The target was an archaeal S-adenosylmethionine decarboxylase, possibly a single domain of it: MYFQTVILYCQVNEIPTPQEAESLLLQISERLSLIAIAPPEVFIYPHPERAYLIILPIGQSHLSFETWPETRTIRILIDSCKEIDVSILKEEIVKYFSTQTLKIEEMVTRWP

The starting nanobody, numbered sequentially along its chain like the target: QVQLVESGGGLAKPGGSLRLSCVATGTTRRIGLMGWYRQAPGKDRELVAEIALSGRAKYADSVKGRFTISRDDAKNAVYLQMSDLKSEDTAVYYCNIQLLEDGPYEVESTSYWGQGTRVTVSS

Folding the sequences together gives this model.
Amino acid sequence: MYFQTVILYCQVNEIPTPQEAESLLLQISERLSLIAIAPPEVFIYPHPERAYLIILPIGQSHLSFETWPETRTIRILIDSCKEIDVSILKEEIVKYFSTQTLKIEEMVTRWP
Amino acid sequence: QVQLVESGGGLAKPGGSLRLSCVATGTTRRIGLMGWYRQAPGKDRELVAEIALSGRAKYADSVKGRFTISRDDAKNAVYLQMSDLKSEDTAVYYCNIQLLEDGPYEVESTSYWGQGTRVTVSS
């Protein structure tokens, strides 16, 4: 059984609104050929100011989009049972944001 | 060596138009964000417009509907079409670009500034 986790961190000049982030997350899921099975859901954190989390359920997996306004950081996490093209994810973020720094971590596990 | 060549500034009358150009030379690195800033005498430098690699643009409130930013990635160029110019648009305009150092799992950017081009709007 194949499992892949991809985590992208990006420091940007301006944190997107939740609406902008929802649209971007749906666009990323389409580019990665990941099928949304429910609408994205937005959760506003009480601290730090205007931080939020978006969760997008996909077929047997999920995506999340999380913000850290105090450091102008966004974090995207993708869990998948199918191979994720990391280069597509990176390109979508670089094209959308004024990226200052970006880092991707991934872990691939075959189980058992 | 990276060089930003700005052009298109000068003298205009109120209601007139100017087109600013900025071309980056001396690099093979991909350009991320491109933008225009301005600084009037005695004031801080302020963002006028910026355009992401996707073509997504943002504008200062003071120029919305009058200025248009665009980019041509084949030429490493960014443009600012300025219309309906007003005396408060008088400033030195600076081009700014982010050059990307791209790897498969990381990106770093470095900001470069032009030397500025003067725009004067006077009746």

All structures and binding outcomes here were predicted by evaluating modelled interfaces, and none was measured.

The first candidate, S54D/D102E, ranked better than the starting nanobody and became the working design. In CDR2, Asp54 kept the serine's packing and main-chain hydrogen bond with target Lys95, but lost a further bond to that residue's backbone. In CDR3, the longer Glu102 preserved the salt bridge to target Lys90. Acids suit this lysine-bearing helix, although no new contact explained the gain.

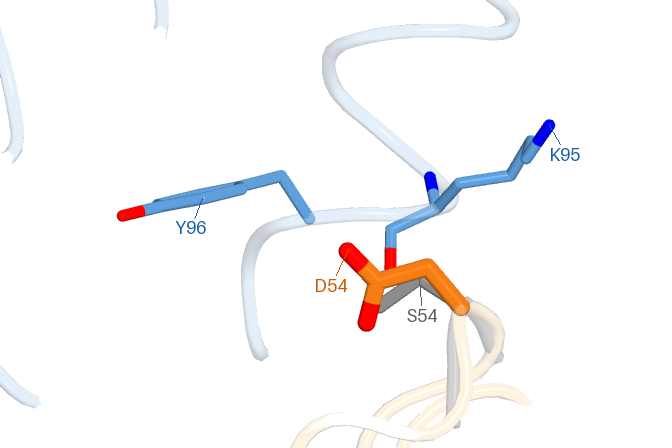
The S54D edit beside target Lys95 and Tyr96, with the old side chain gray, the new one orange and the target's residues blue. Dashes in these pictures mark polar contacts in a single prediction; only those that persist from model to model count as bonds in the text.

With R30K/P104M, computed binding went down sharply. Arg30 in CDR1 had formed a salt bridge with target Glu91, whereas lysine found no stable partner, perhaps for want of arginine's reach and broad charged tip. Met104, like the proline, only grazed the target. The bridge from binder Glu102 to target Lys90 also disappeared, and the candidate was dropped.

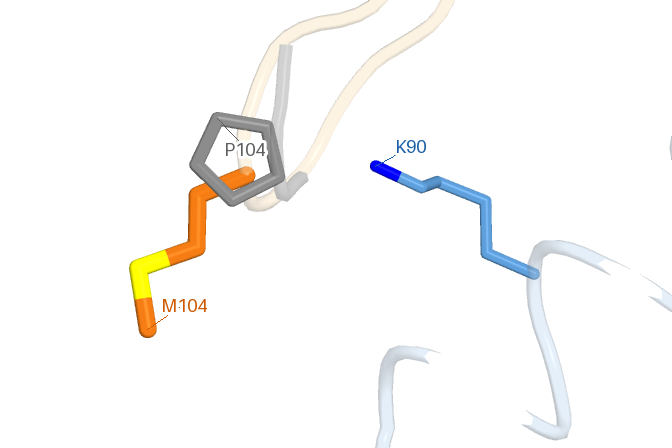
The P104M edit near target Lys90.

The CDR3 pair Y105R/E106N was computed to be strongly unfavorable and was set aside. Tyr105 had packed against target Val86, Ile104 and Glu106, hydrogen-bonding to the glutamate and pairing with the backbone of Ile104. The binder's own Glu106 had made little contact. The candidate could not be placed reliably, but loss of the aromatic ring from a partly hydrophobic patch was the likelier cause.

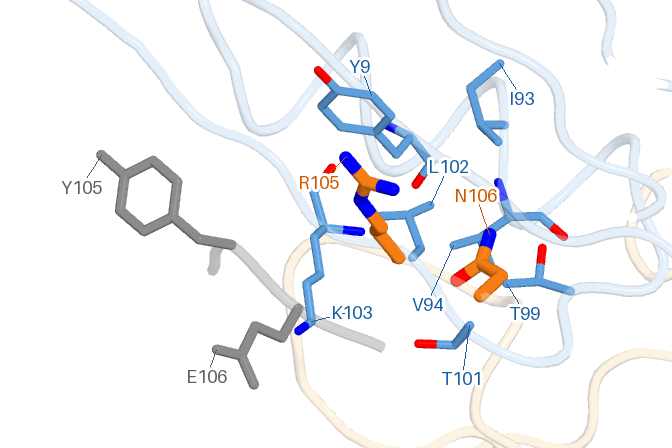
Y105R/E106N laid onto the earlier design's pose, with target residues including Val94, Thr101, Leu102 and Lys103.

L53I/D54N was predicted to boost binding and became the working design. Leu53 had rested only on target Lys95, while the β-branched isoleucine also reached Val94 and Ser98, adding a backbone hydrogen bond to the latter. Asn54 retained the aspartate's contacts, so a negative charge there appeared dispensable. Binder Ser109 also gained packing against target Gln100. The broader fit of Ile53 plausibly helped, though the edits were not separated.

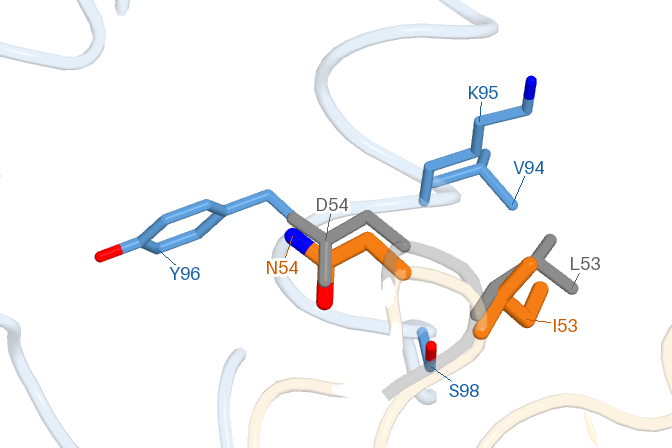
L53I/D54N alongside target Val94, Lys95, Tyr96 and Ser98.

I53A/V107L was far inferior by the score and was not kept. Alanine held on to target Lys95 but gave up Val94 and Ser98. In CDR3, Leu107 preserved the valine's main-chain bond to target Leu102, but its packing shifted from Leu102 and Thr99 toward Val94. Both residues remained hydrophobic, which suggested that size and shape also mattered on this surface.

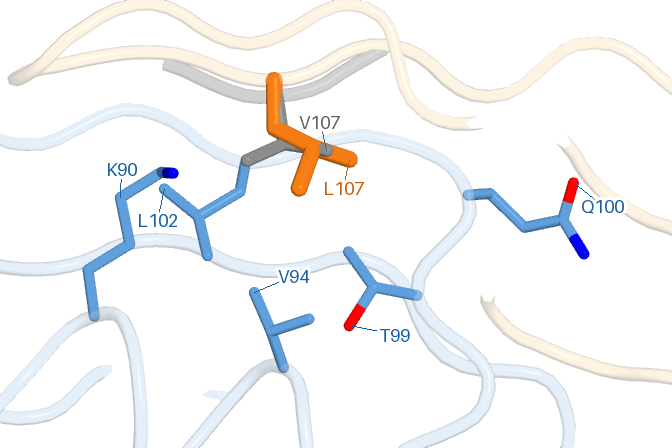
The V107L edit among target Lys90, Val94, Thr99, Gln100 and Leu102.

The candidate A52E/R56K/V107S ranked much worse and was discarded. Binder Ala52 had sat close to target Lys95, Tyr96 and Ser98, Arg56 had packed on Tyr96 and bonded to its backbone, and Val107 had covered Lys90, Thr99 and Leu102. No dependable binding arrangement emerged. Crowding by the glutamate, loss of arginine's flat guanidinium group or a polar serine on a hydrophobic patch could each have contributed.

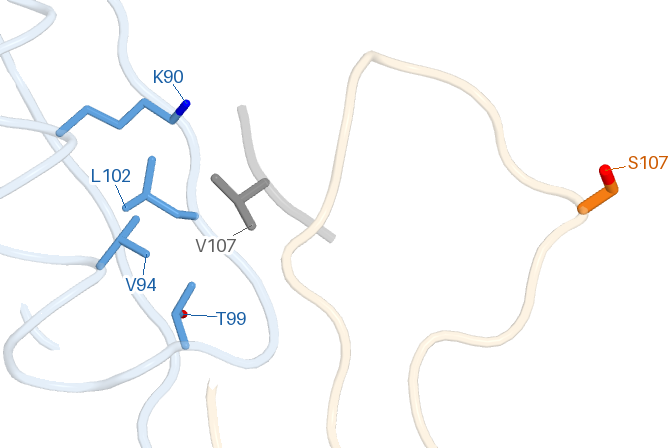
V107S laid onto the earlier design's pose, near target Lys90, Val94, Thr99 and Leu102.

L33P/E102D was predicted to diminish binding, leaving the working design unchanged. Pro33 in CDR1 still lay against target Ser98, and Asp102 kept the Lys90 bridge while avoiding the glutamate's close approach to the like-charged target Glu91. Binder Glu50 gained hydrogen bonds to Asn13 and Ser98, and Arg56 a salt bridge to Glu20. However, Ile53 lost Ser98 and Ser109 lost its packing on Gln100, so added polar contacts did not ensure a better result.

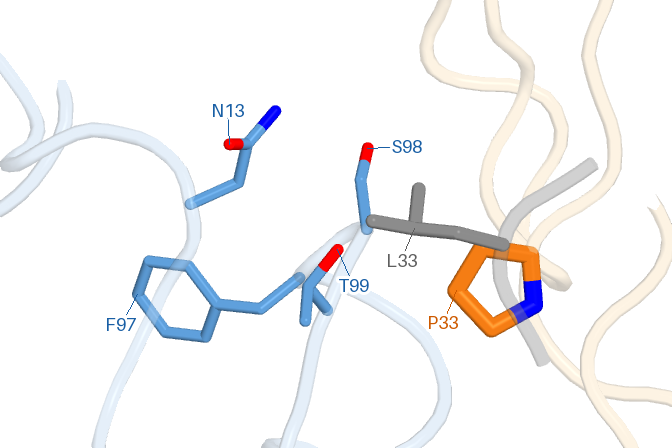
The L33P edit beside target Asn13, Phe97, Ser98 and Thr99.

For I53P/S109Y, computed binding fell steeply, and neither edit was retained. Ile53 had fitted against target Val94, Lys95 and Ser98, while Ser109 in CDR3 had paired with the backbone of target Gln100. The candidate's position on the target was too uncertain to assign contacts. Proline may have distorted CDR2, and tyrosine may have been too bulky where the two main chains met.

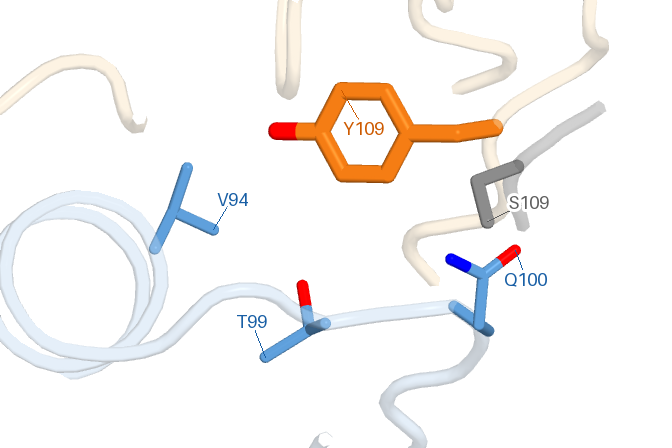
The S109Y edit with target Val94, Thr99 and Gln100.

L33V/N54P also ranked far worse and was rejected. Val33 packed on target Ser98 as leucine had, but Pro54 lost the asparagine's hold on Lys95. Serine, aspartate and asparagine had all supported a main-chain bond there, which proline, with its constrained ring and missing amide hydrogen, probably could not accommodate. Packing by binder Ile53 and Ser109 was reduced as well.

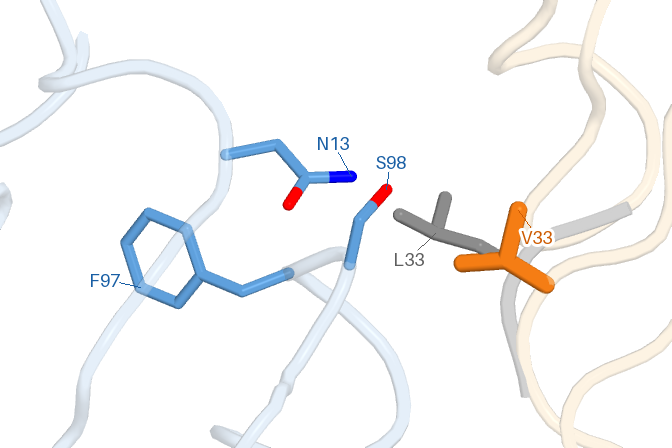
The L33V edit near target Asn13, Phe97 and Ser98.

N54H/S109R was computed to be highly unfavorable and went no further. His54 kept the contacts with target Lys95 and added packing on Tyr96, although binder Arg56 lost its bond to the Tyr96 backbone while gaining a bridge to Glu20. Arg109 still touched target Gln100 but made none of the serine's hydrogen bonds. A long side chain may have pushed the paired backbones apart.

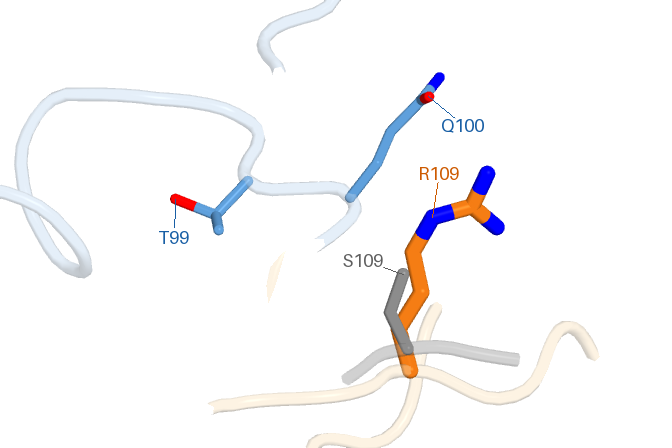
The S109R edit against target Thr99 and Gln100.

L33G/G103R/S109A was superior by the score and became the working design. Gly33 gave up most of the leucine's contact with target Ser98, and Arg103 kept the glycine's backbone hydrogen bond to Lys90 without adding a salt bridge. Ala109 preserved main-chain pairing and packing with target Gln100, so the serine hydroxyl seemed unnecessary.

Further changes appeared in and around CDR2. Binder Glu50 bonded to target Asn13, Ala52 packed on Tyr96, and Ile53 exchanged its Ser98 contacts for a main-chain bond with Lys95. Removing the leucine may have let this loop settle differently, but no edit could be credited alone.

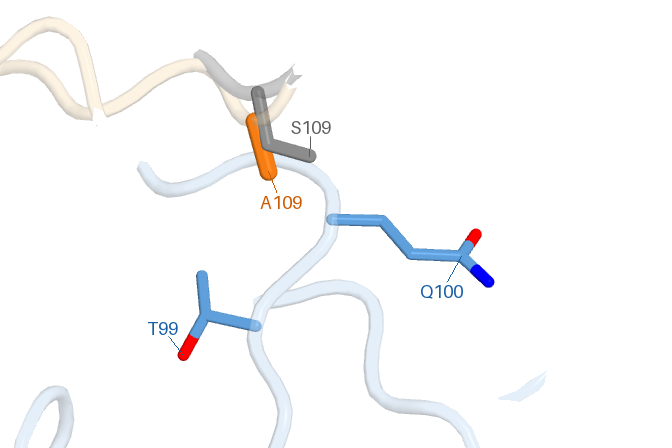
The S109A edit beside target Thr99 and Gln100.

G33V/R56Y/A109Y was predicted to diminish binding greatly and was not adopted. Val33 restored packing on target Ser98, but the recently gained contacts of binder Glu50, Ala52 and Ile53 vanished. Tyr56 lay against target Tyr96 without the arginine's hydrogen bonds or its bridge to Glu20. Tyr109 spread across target Thr99, Gln100 and Thr101 yet lost the main-chain bond, again suggesting that bulk there disrupted backbone pairing.

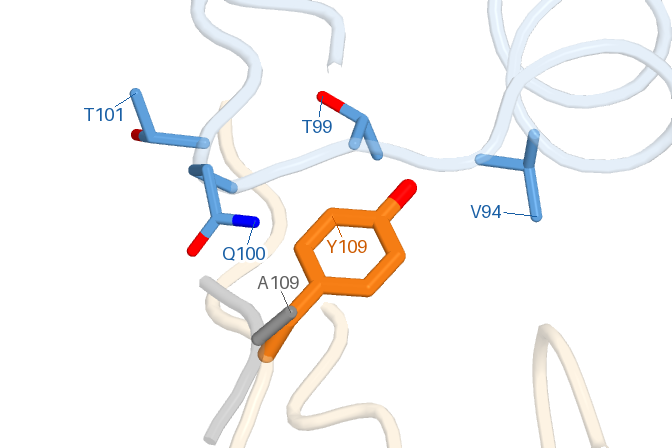
The A109Y edit among target Val94, Thr99, Gln100 and Thr101.

R30H/V107A proved far inferior by the score, so the working design stood. Histidine, shorter than arginine and mostly neutral, did not sustain the salt bridge to target Glu91. Ala107 kept its contacts with target Leu102 but no longer reached Lys90. The bonds from binder Ile53 to the Lys95 backbone and from Glu108 to Thr101 were also lost, so the effects extended beyond the edited sites.

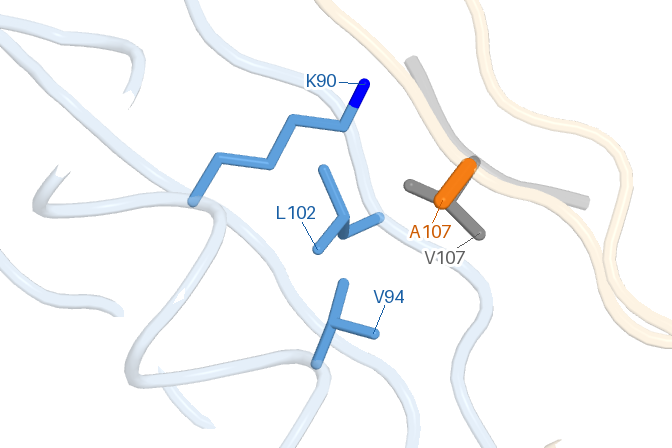
The V107A edit near target Lys90, Val94 and Leu102.

With I53R/E106D/E108S, computed binding went down, and the edits were dropped. Arg53 retained the contacts with target Lys95 but lost the isoleucine's packing on Val94, and it brought a positive charge beside that lysine. Binder Asp106 gained packing on target Lys103, while Ser108 was apparently too short to keep the glutamate's hydrogen bond to Thr101. Binder Glu102 also lost its bridge to Lys90.

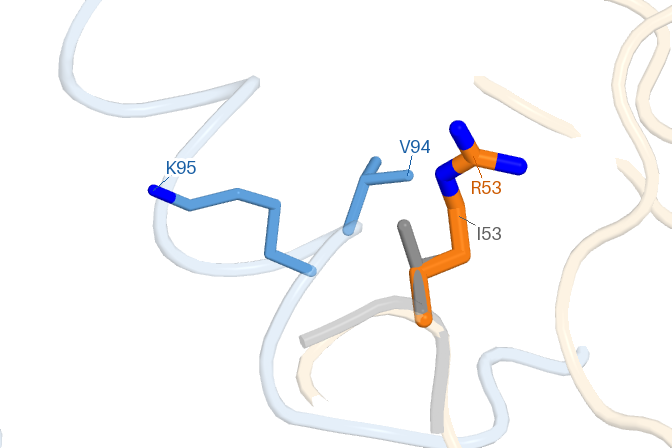
The I53R edit beside target Val94 and Lys95.

G33D/Q98L ranked worse and was left behind. Asp33 packed against and hydrogen-bonded to target Ser98, while binder position 98 in CDR3 made only slight contact as either glutamine or leucine. Meanwhile the binder lost the packing of Ala52 on Tyr96, the main-chain bond of Ile53 to Lys95 and the bridge from Glu102 to Lys90. Filling the space at position 33 may have unsettled these contacts.

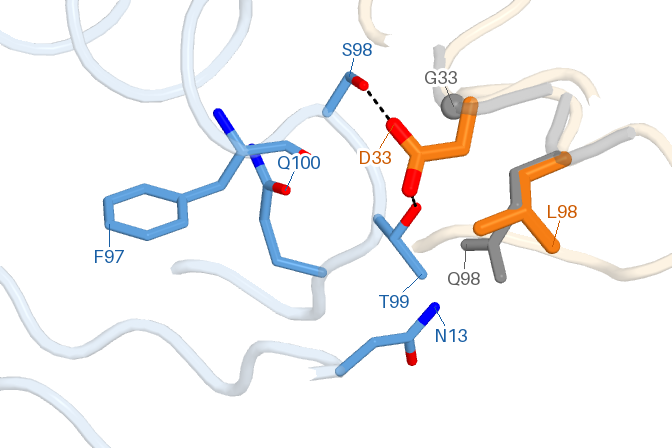
G33D/Q98L with target Asn13, Phe97, Ser98, Thr99 and Gln100.

G33P/P104E/A109S was computed to be unfavorable and was not carried forward. Pro33 added packing on target Ser98, and binder Glu104 stayed as peripheral as the proline it replaced. Ser109 gained hydrogen bonds to the backbone of target Thr99 and Gln100 but gave up the alanine's packing. Once more, a larger residue at position 33 coincided with binder Ala52 leaving Tyr96, and the Glu102 salt bridge was lost too.

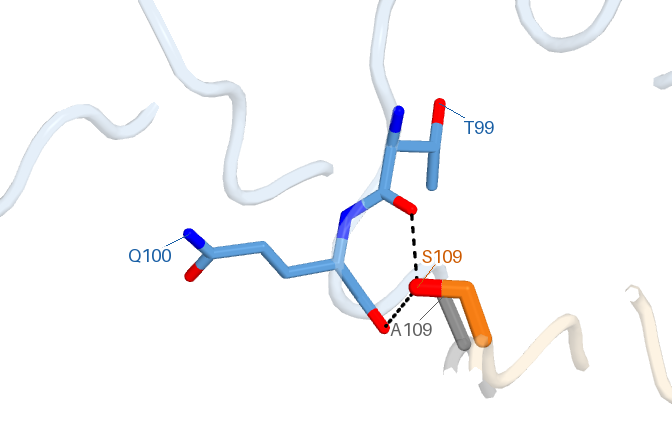
The A109S edit next to target Thr99 and Gln100.

L100K/Y105R was predicted to diminish binding severely and was discarded. Binder Leu100 in CDR3 had only brushed target Val94 and Thr99, whereas Tyr105 had been seated on Val86, Ile104 and Glu106. As with the earlier Y105R candidate, no trustworthy complex was obtained. The repetition pointed to the tyrosine's importance, though a second edit accompanied it each time.

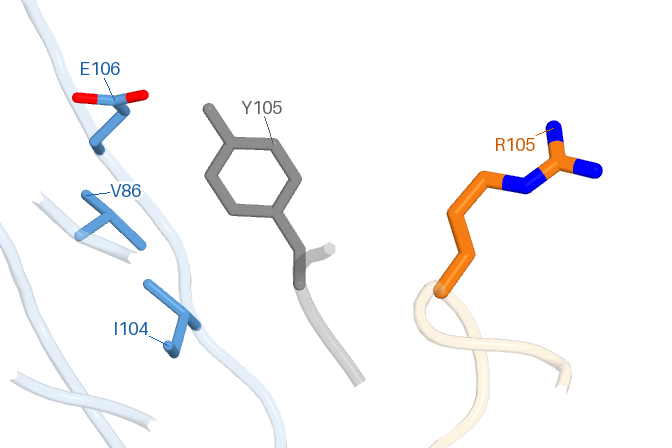
Y105R laid onto the earlier design's pose, with target Val86, Ile104 and Glu106.

The best design overall was therefore the one produced by L33G/G103R/S109A, which differed from the start by L33G/L53I/S54N/D102E/G103R/S109A. It ranked far better than the starting nanobody, and its interface was predicted with confidence.

Its sequence was: QVQLVESGGGLAKPGGSLRLSCVATGTTRRIGGMGWYRQAPGKDRELVAEIAINGRAKYADSVKGRFTISRDDAKNAVYLQMSDLKSEDTAVYYCNIQLLEERPYEVEATSYWGQGTRVTVSS

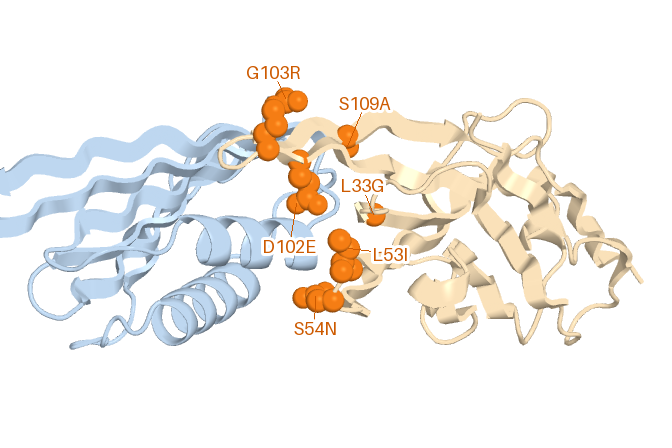
The final complex, with the target pale blue, the binder pale orange and the side chains that differ from the start as orange spheres.

The predictions favored a binder whose CDR3 ran along the target's strand, with binder positions 105, 107 and 109 bonding main chain to main chain with target Ile104, Leu102 and Gln100. The preferred side chains were an aromatic tyrosine at 105, a compact hydrophobic valine at 107 and a small residue, alanine or serine, at 109. Binder Glu108 added a hydrogen bond to target Thr101.

Around target Val94, Lys95 and Tyr96, the favored binder had alanine at 52, isoleucine at 53 and a modest polar residue such as asparagine at 54, with glycine at 33 apparently leaving them room. Complementary charges surrounded these contacts: binder Arg30 met target Glu91, Arg56 met Glu20 while also packing on Tyr96, Lys58 met Glu14, and an acid at 102 met Lys90.

The predictions disfavored proline at binder positions 53 and 54, bulky residues at 109, replacement of Arg30, Arg56, Tyr105 or Val107, and extra contacts gained at the expense of backbone pairing. Because every candidate combined edits, these preferences remained inferences, best supported where the same pattern recurred.